The target is a Nif11 domain-containing protein from Bacteroidia. Its site is a mostly helical surface with adjoining loops, and the binder is a nanobody (VHH).

Target sequence: MSIGNAIRFMNNADRDSSFRKSLYKINGIEEFQKFQNSEDLEFSNDEFEEAFNHLHSECQFAEQADTLFNLKHLFELIICDTK

Starting nanobody: QVQLQESGGGLVQPGSSLRLSCAASGFTFDDYIMAWVRQAPGKGPEWVSSIASSGRLKWYATSVKGRFSISRDNPSKTLYLQMNSLRPEDSAVYYCARYSLESSSGGFDYRGQGTQVTVSS

Predicted starting complex, target first:
């Protein structure tokens, strides 16, 4: 687990369409954790929030921020499993 | 060419049920989170519900949770919204939308023409 893993997760989601499609298939927190482990991208919720704040503070353009906010919302939905 | 076509709307009384459908074409439906968004006259769009690409994980706005049920049939490339216990405040045009992390605010990059739902006594 690390903030560095959370930063890499966010960068992958921004840059890699195959990575994004893998996220769209996740059906809850257990599947998400297995996905993180297989990609060597484990991080805590606090590390995610720190990575988000760091990357957001570096955005120069609105579309960079849009992807980060969309990713934050999707992550929050996945970890708040309501099935 | 991405196409989304909604159907199943109508004029109904409070407490009624309706089932909306959305036919998708021009993209790999099975790869995308899909959603329903609604818009009442003179108001901004309101997110209603989303469903993961496999159809197993589902999300609902607080205003519809327990009354609405989203589902999808990936072989037929069709998204559904079962609306039960309809209220006058549910009156809106309902849009089928495709989710994309790259999209501007709200995360939806394509939507259909919409289907009108009117709940009135």
């Amino acid at each position: 687990m690390s903030i560095g893993n959370a930063i890499r997760f966010m960068n992958n989601a921004d840059r890699d369409s195959s990575f994004r499609k893998s996220l769209y298939k996740i059906n809850g927190i257990e599947e998400f954790q297995k996905f993180q482990n297989s990609e060597d991208l484990e991080f805590s919720n606090d590390e995610f929030e720190e990575a988000f704040n760091h990357l957001h503070s570096e955005c120069q353009f609105a579309e960079q921020a849009d992807t980060l906010f969309n990713l934050k919302h999707l992550f929050e939905l996945i970890i708040c499993d309501t099935k | 060419q991405v196409q989304l076509q909604e159907s199943g709307g109508g004029l109904v009384q409070p407490g009624s049920s309706l089932r909306l459908s959305c036919a998708a074409s021009g993209f790999t439906f099975d790869d995308y989170i899909m959603a329903w968004v609604r818009q009442a006259p003179g108001k901004g769009p309101e997110w209603v519900s989303s469903i993961a690409s496999s159809g197993r994980l589902k999300w609902y706005a607080t205003s519809v949770k327990g009354r609405f049920s989203i589902s999808r049939d990936n072989p037929s490339k069709t998204l559904y919204l079962q609306m039960n216990s309809l209220r006058p405040e549910d009156s809106a045009v309902y849009y089928c939308a495709r989710y994309s992390l790259e999209s501007s605010s709200g995360g939806f990059d394509y939507r259909g023409q919409g289907t009108q739902v009117t709940v009135s006594s």

Residues are numbered sequentially along each chain, not by an antibody scheme. At the start, the nanobody's CDR1 loop meets target Lys21 and Tyr24, CDR2 reaches Tyr24, Asn27 and Leu77, and CDR3 lies against Arg20, Tyr24, Asn70, Leu71 and Leu74.

All structures and outcomes here are computed, and none is measured in an experiment. Each step mutates the parent, meaning the best design so far, and is judged against it.

Is asparagine in place of Ala52 harmful or helpful?

Prediction: Helpful, apparently. In CDR2, alanine only grazes target Tyr24, Ile26 and Asn27. Asparagine hydrogen-bonds to Asn27 and the Ile26 backbone, suggesting that an amide suits this loop's exposed polar groups. Binder Leu57 loses a backbone bond to Asn27, while binder Ile33 gains contact with target Leu74. The variant becomes the parent.

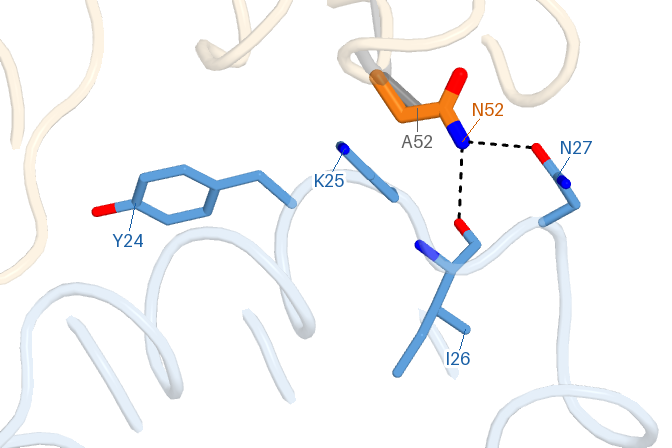
Asparagine in place of Ala52 beside target Tyr24 to Asn27, with the old side chain gray, the new one orange and target residues blue. These views use one predicted model apiece and draw its polar contacts as dashes; only those that persist from model to model count as bonds in the text.

Tighter or looser binding with tyrosines in place of Phe108 and Asp109?

Prediction: Neither, really. These CDR3 positions have no steady contacts in the parent. Tyr108 now rests against target Asp66, Phe69 and Asn70, and Tyr109 brushes Asn70 and His73. Binder Tyr99, however, trades its contacts with target Tyr24 and Asn70 for a bond to His73, so gains and losses may cancel. The parent stays.

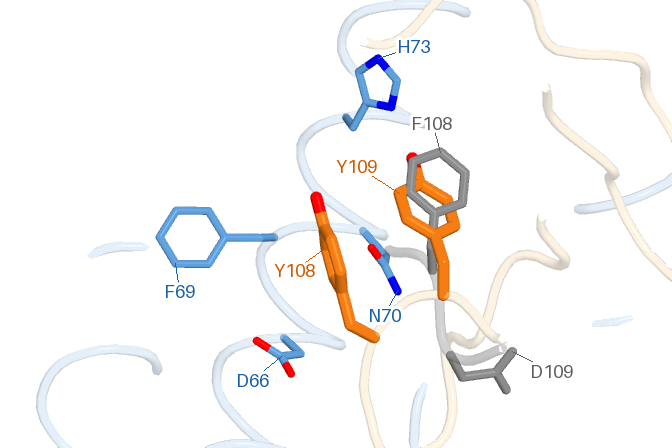
Tyrosines in place of Phe108 and Asp109 near target Asp66, Phe69, Asn70 and His73, with the parent laid onto the new pose.

Could glutamine in place of Leu101 and arginine in place of Ser103 cost the binder some of its grip?

Prediction: Yes, the modelled grip loosens greatly, and both mutations are dropped. In the parent, Leu101 nestles among target Arg20, Tyr24, Asn70, Leu71 and Leu74, and both CDR3 residues bond to Asn70 through their backbones. The variant cannot be placed reliably. A polar amide plausibly suits that largely hydrophobic pocket poorly, though the arginine may contribute.

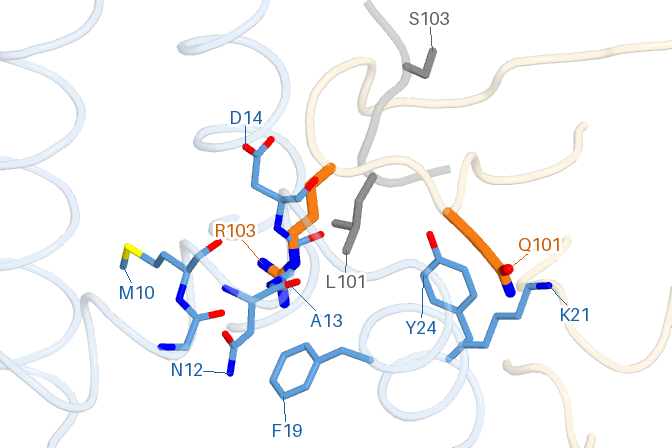
Glutamine in place of Leu101 and arginine in place of Ser103, laid onto the parent's pose near target Ala13, Asp14, Lys21 and Tyr24.

Should alanine in place of Asn52, with phenylalanine in place of Tyr99, be considered a downgrade?

Prediction: Yes, a downgrade, so the parent stands. Alanine gives up the hydrogen bonds to target Ile26 and Asn27. In CDR3, phenylalanine lacks the hydroxyl that bonds to the target's Asn70 backbone, but lies against Tyr24, Asn70 and Leu74. Undoing the first step could explain the loss, leaving phenylalanine's own effect unclear.

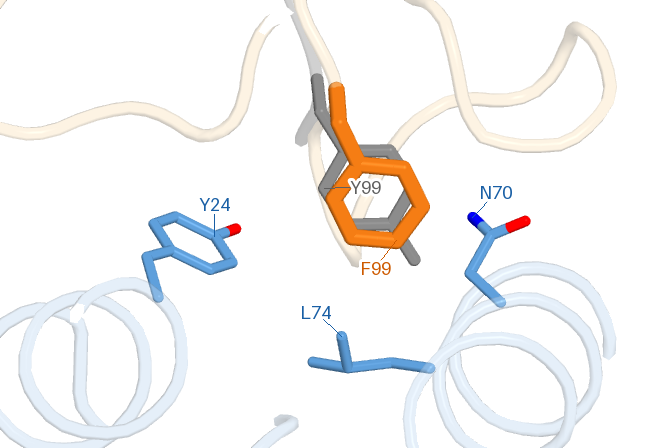
Phenylalanine in place of Tyr99, with target Tyr24, Asn70 and Leu74.

Are serine in place of Asp31 and isoleucine in place of Tyr99 harmful or helpful?

Prediction: Very harmful, apparently, and neither is kept. The parent's Asp31, in CDR1, forms a salt bridge with target Lys21, while Tyr99 leans on target Tyr24. No trustworthy pose emerges for the variant. Losing the charge, the aromatic ring or both may be responsible.

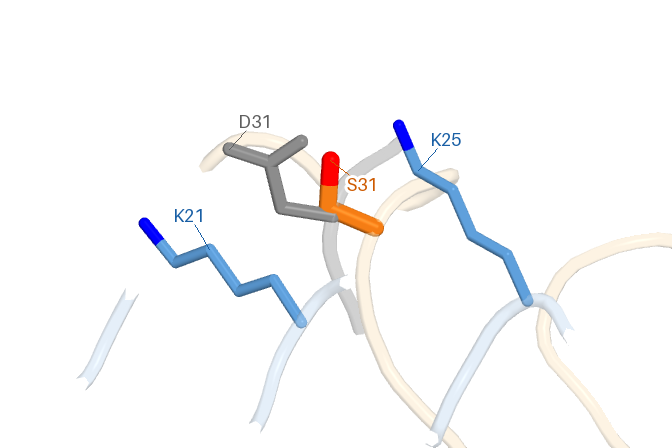
Serine in place of Asp31, with target Lys21 and Lys25.

Tighter or looser binding with tyrosine in place of Ser54 and aspartate in place of Ser104?

Prediction: Looser, so the parent is retained. Position 54 in CDR2 exchanges a hydrogen bond to target Asn27 for packing against Lys25. In CDR3, Ser104 only skims target Asp66, and aspartate brings a second negative charge close to it. Repulsion and the lost bond are both plausible costs.

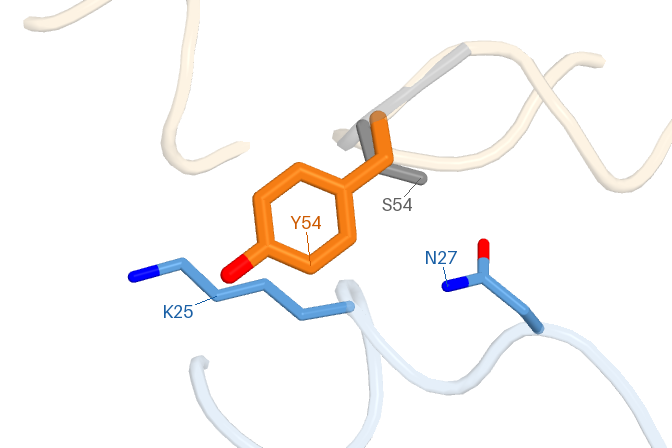
Tyrosine in place of Ser54, with target Lys25 and Asn27.

Could serine in place of Arg56 and lysine in place of Gly107 weaken the binder's hold?

Prediction: Yes, the computed hold weakens, and the pair is discarded. Serine in CDR2 hydrogen-bonds to target Asn27, where arginine packs. Lysine in CDR3 reaches target His73 but loses glycine's backbone bond to Asn70. Since binder Ser100 and Gly106 pick up bonds to Asn70, the contacts do not clearly explain the decline.

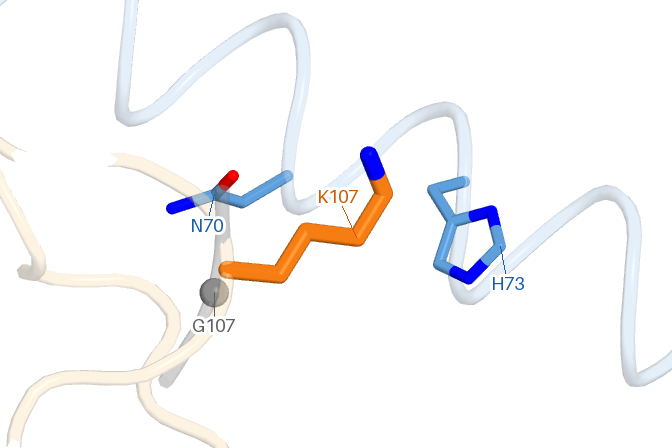
Lysine in place of Gly107, with target Asn70 and His73.

Does phenylalanine in place of Arg56, with tyrosine in place of Ser104, count as a downgrade?

Prediction: No, essentially a lateral move, leaving the parent unchanged. Phenylalanine lies against target Asn27 as arginine does, and tyrosine reaches target Glu63. The added packing may be offset elsewhere, as binder Leu101 loses touch with target Leu74 and binder Gly107 with target Asn70.

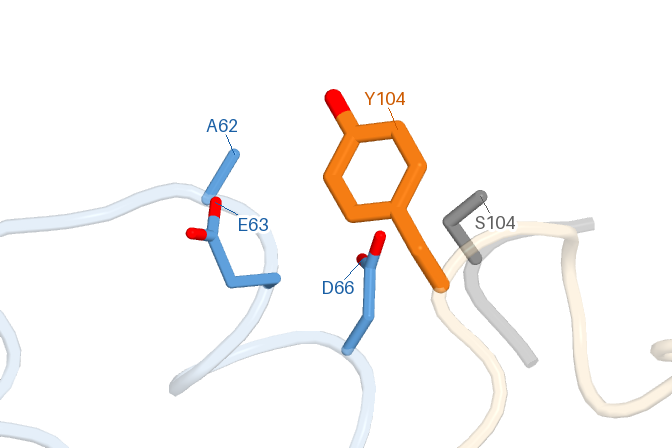
Tyrosine in place of Ser104, with target Ala62, Glu63 and Asp66.

Do aspartate in place of Asn52 and arginine in place of Ser104 harm or help?

Prediction: They apparently do great harm and are rejected. The variant has no dependable pose to inspect. Aspartate resembles asparagine in shape, but its side chain cannot donate a hydrogen bond to the backbone carbonyl of target Ile26. That may matter, although a bulky arginine at the lightly engaged position 104 could also be at fault.

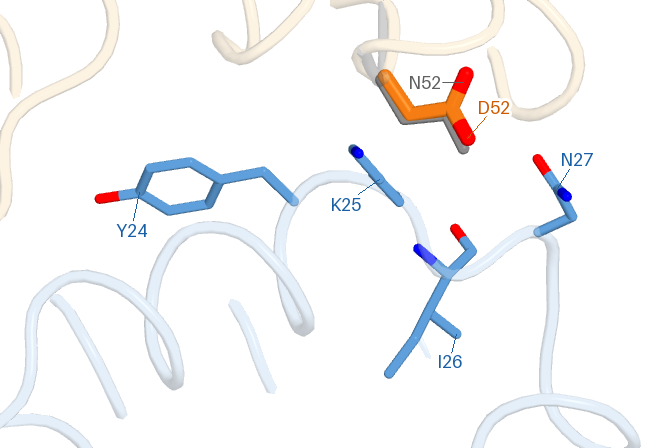
Aspartate in place of Asn52, laid onto the parent's pose beside target Tyr24 to Asn27.

Tighter or looser binding with glycine in place of Ser54 and glutamine in place of Glu102?

Prediction: Tighter, and both mutations enter the parent. In CDR3, glutamine gives up the salt bridge to target Arg20, yet packs against it and hydrogen-bonds to both Arg20 and the Asp14 backbone. Unlike glutamate, its side chain can donate as well as accept. Glycine loses serine's bond to target Asn27, while binder Asn52 gains one to the target's Lys25 backbone and binder Trp59 loses one to target Leu77. Either mutation could drive the gain.

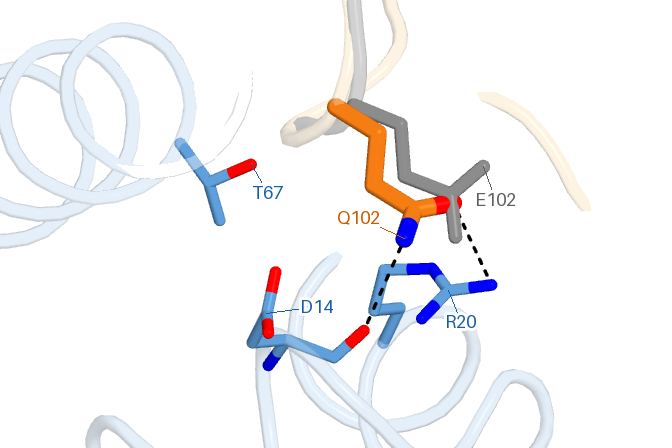
Glutamine in place of Glu102, with target Asp14, Arg20 and Thr67.

Could phenylalanine in place of Tyr99 and valine in place of Leu101 cost the binder some grip?

Prediction: No, the modelled grip tightens, and this becomes the parent. Valine retains packing with target Arg20, Tyr24 and Leu71, plus backbone bonds to Tyr24 and Asn70. It no longer packs against Asn70 or Leu74, but phenylalanine now does, while losing tyrosine's hydrogen bond. Binder Trp59 also regains its bond to target Leu77. The two nonpolar side chains may share this surface better, though neither is tested alone.

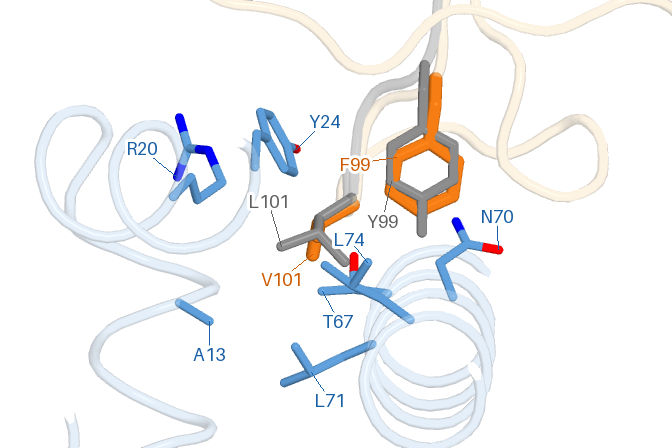
Valine in place of Leu101 and phenylalanine in place of Tyr99, with target Arg20, Tyr24, Asn70, Leu71 and Leu74.

Should methionine in place of Ile33, with asparagine in place of Val101, be considered a downgrade?

Prediction: Yes, a severe one, so the parent stays. Ile33 in CDR1 and Val101 both press against target Tyr24 in the parent, whereas the variant's placement is uncertain. As with the earlier glutamine, a polar amide at 101 probably fits the hydrophobic pocket badly, but methionine's share is unknown.

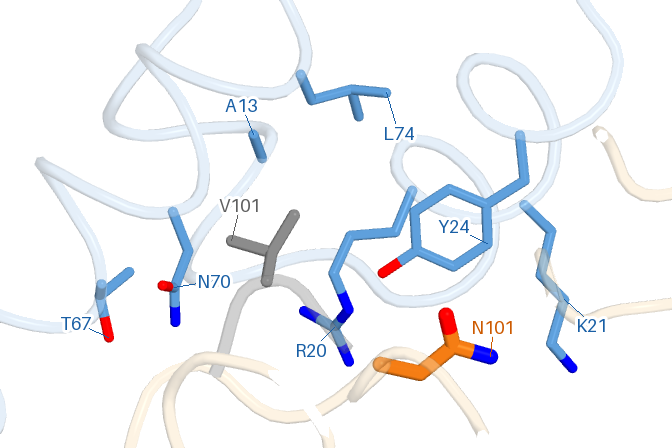
Asparagine in place of Val101, laid onto the parent's pose near target Arg20, Tyr24, Asn70 and Leu74.

Is phenylalanine in place of Ser53 harmful or helpful?

Prediction: Very harmful, apparently, and serine stays. This small CDR2 residue sits against target Tyr24 and bonds to its backbone through both hydroxyl and main chain. Phenylalanine loses all of that and lies against target Lys25 and Asn27, while binder Asp31 switches its salt bridge from Lys21 to Lys25. The loss belongs to this mutation alone, probably because the ring is too large and has no hydroxyl.

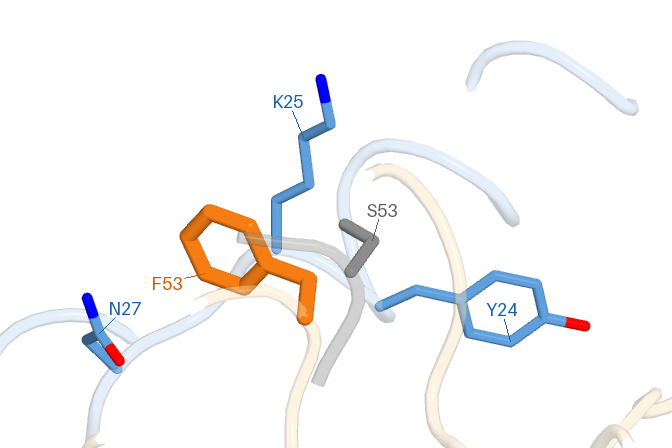
Phenylalanine in place of Ser53, with target Tyr24, Lys25 and Asn27.

Tighter or looser binding with asparagine in place of Arg56 and valine in place of Trp59?

Prediction: Looser, and neither is carried forward. Position 56 still rests on target Asn27. Valine, also in CDR2, touches target Leu77 and Cys80 but cannot reproduce tryptophan's hydrogen bond to the Leu77 backbone. Losing the broad indole ring is a plausible cost, and binder Asn52 also loses its bond to target Lys25.

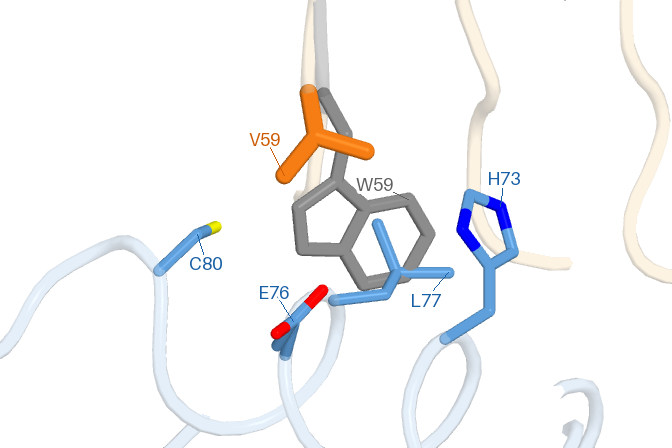
Valine in place of Trp59 near target His73, Glu76, Leu77 and Cys80, with the parent laid onto the new pose.

Could glutamine in place of Asp30 loosen the binder's grip?

Prediction: No, the expected grip stays about as before, and the parent is kept. Neither side chain at this CDR1 position makes lasting contact with the target, which probably explains why removing the charge matters little.

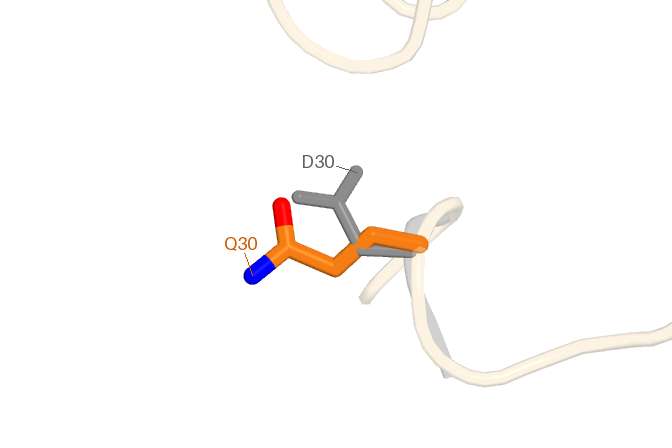
Glutamine in place of Asp30, with no target residue close enough to draw.

Is valine in place of Ile33, with serine in place of Asn52, a downgrade from the parent?

Prediction: Yes, a large one, and both are dropped. Valine preserves the contact with target Tyr24. Serine still bonds to target Asn27 but loses asparagine's bonds to the Lys25 and Ile26 backbones. Its shorter reach is the likelier cause, though this step does not isolate it.

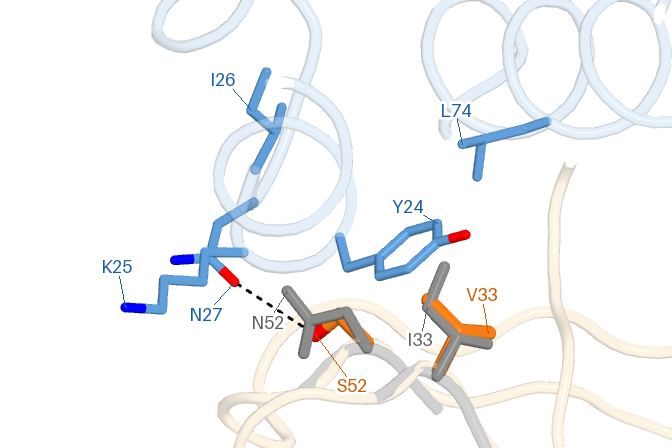
Serine in place of Asn52 and valine in place of Ile33, with target Tyr24 to Asn27 and Leu74.

Are lysine in place of Arg56 and aspartate in place of Val101 harmful or helpful?

Prediction: Very harmful, apparently, so the parent stands. Lysine keeps arginine's charge and its contact with target Asn27. Aspartate loses valine's packing and its backbone bonds to target Tyr24 and Asn70, making only a backbone bond to Arg20. Binder Gln102 also loses its bonds to target Asp14 and Arg20. The cost of burying a charge in that pocket is a likely explanation.

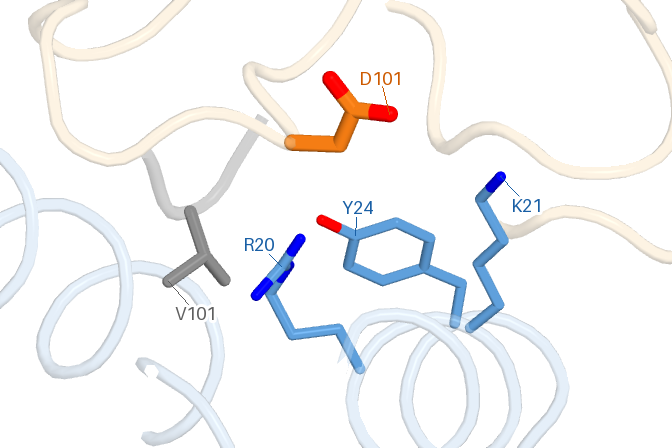
Aspartate in place of Val101 near target Arg20, Lys21 and Tyr24, with the parent laid onto the new pose.

The best design overall carries asparagine in place of Ala52, glycine in place of Ser54, phenylalanine in place of Tyr99, valine in place of Leu101 and glutamine in place of Glu102. It is predicted to be far better than the start, with moderate confidence in its interface.

Final sequence: QVQLQESGGGLVQPGSSLRLSCAASGFTFDDYIMAWVRQAPGKGPEWVSSINSGGRLKWYATSVKGRFSISRDNPSKTLYLQMNSLRPEDSAVYYCARFSVQSSSGGFDYRGQGTQVTVSS

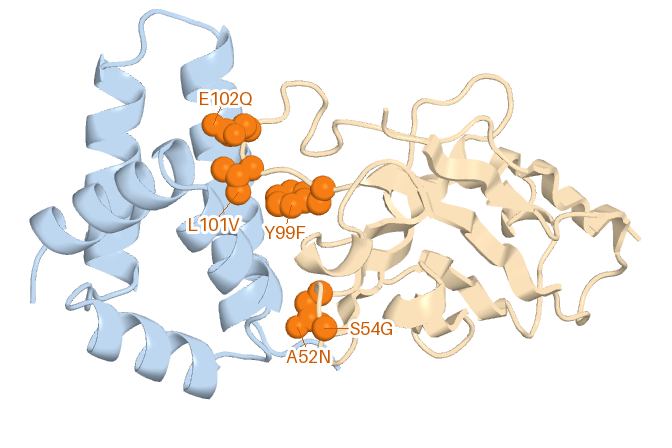
The whole final complex, with the target pale blue, the binder pale orange and side chains that differ from the start as orange spheres.

The predictions favor a binder that surrounds target Tyr24 and the neighboring Leu71 and Leu74 with nonpolar side chains: isoleucine at 33, an aromatic ring at 99 and an aliphatic residue at 101, with Phe99 and Val101 the best pairing tried. Around this patch, they favor hydrogen bonds to the target's backbone, from Asn52 to Lys25 and Ile26, from a small Ser53 to Tyr24, from Trp59 to Leu77 and from Gln102 to Asp14. Binder Asp31 adds a salt bridge to target Lys21, and the CDR3 backbone holds target Asn70.

The clearest thing to avoid is a bulky ring at binder position 53. Paired mutations also argue against polar or charged residues at 101, against replacing Asn52 or Trp59, and against an acid at 104 beside target Asp66. Extra aromatic contacts from binder positions 104 and 108 bring no predicted gain in the combinations tried.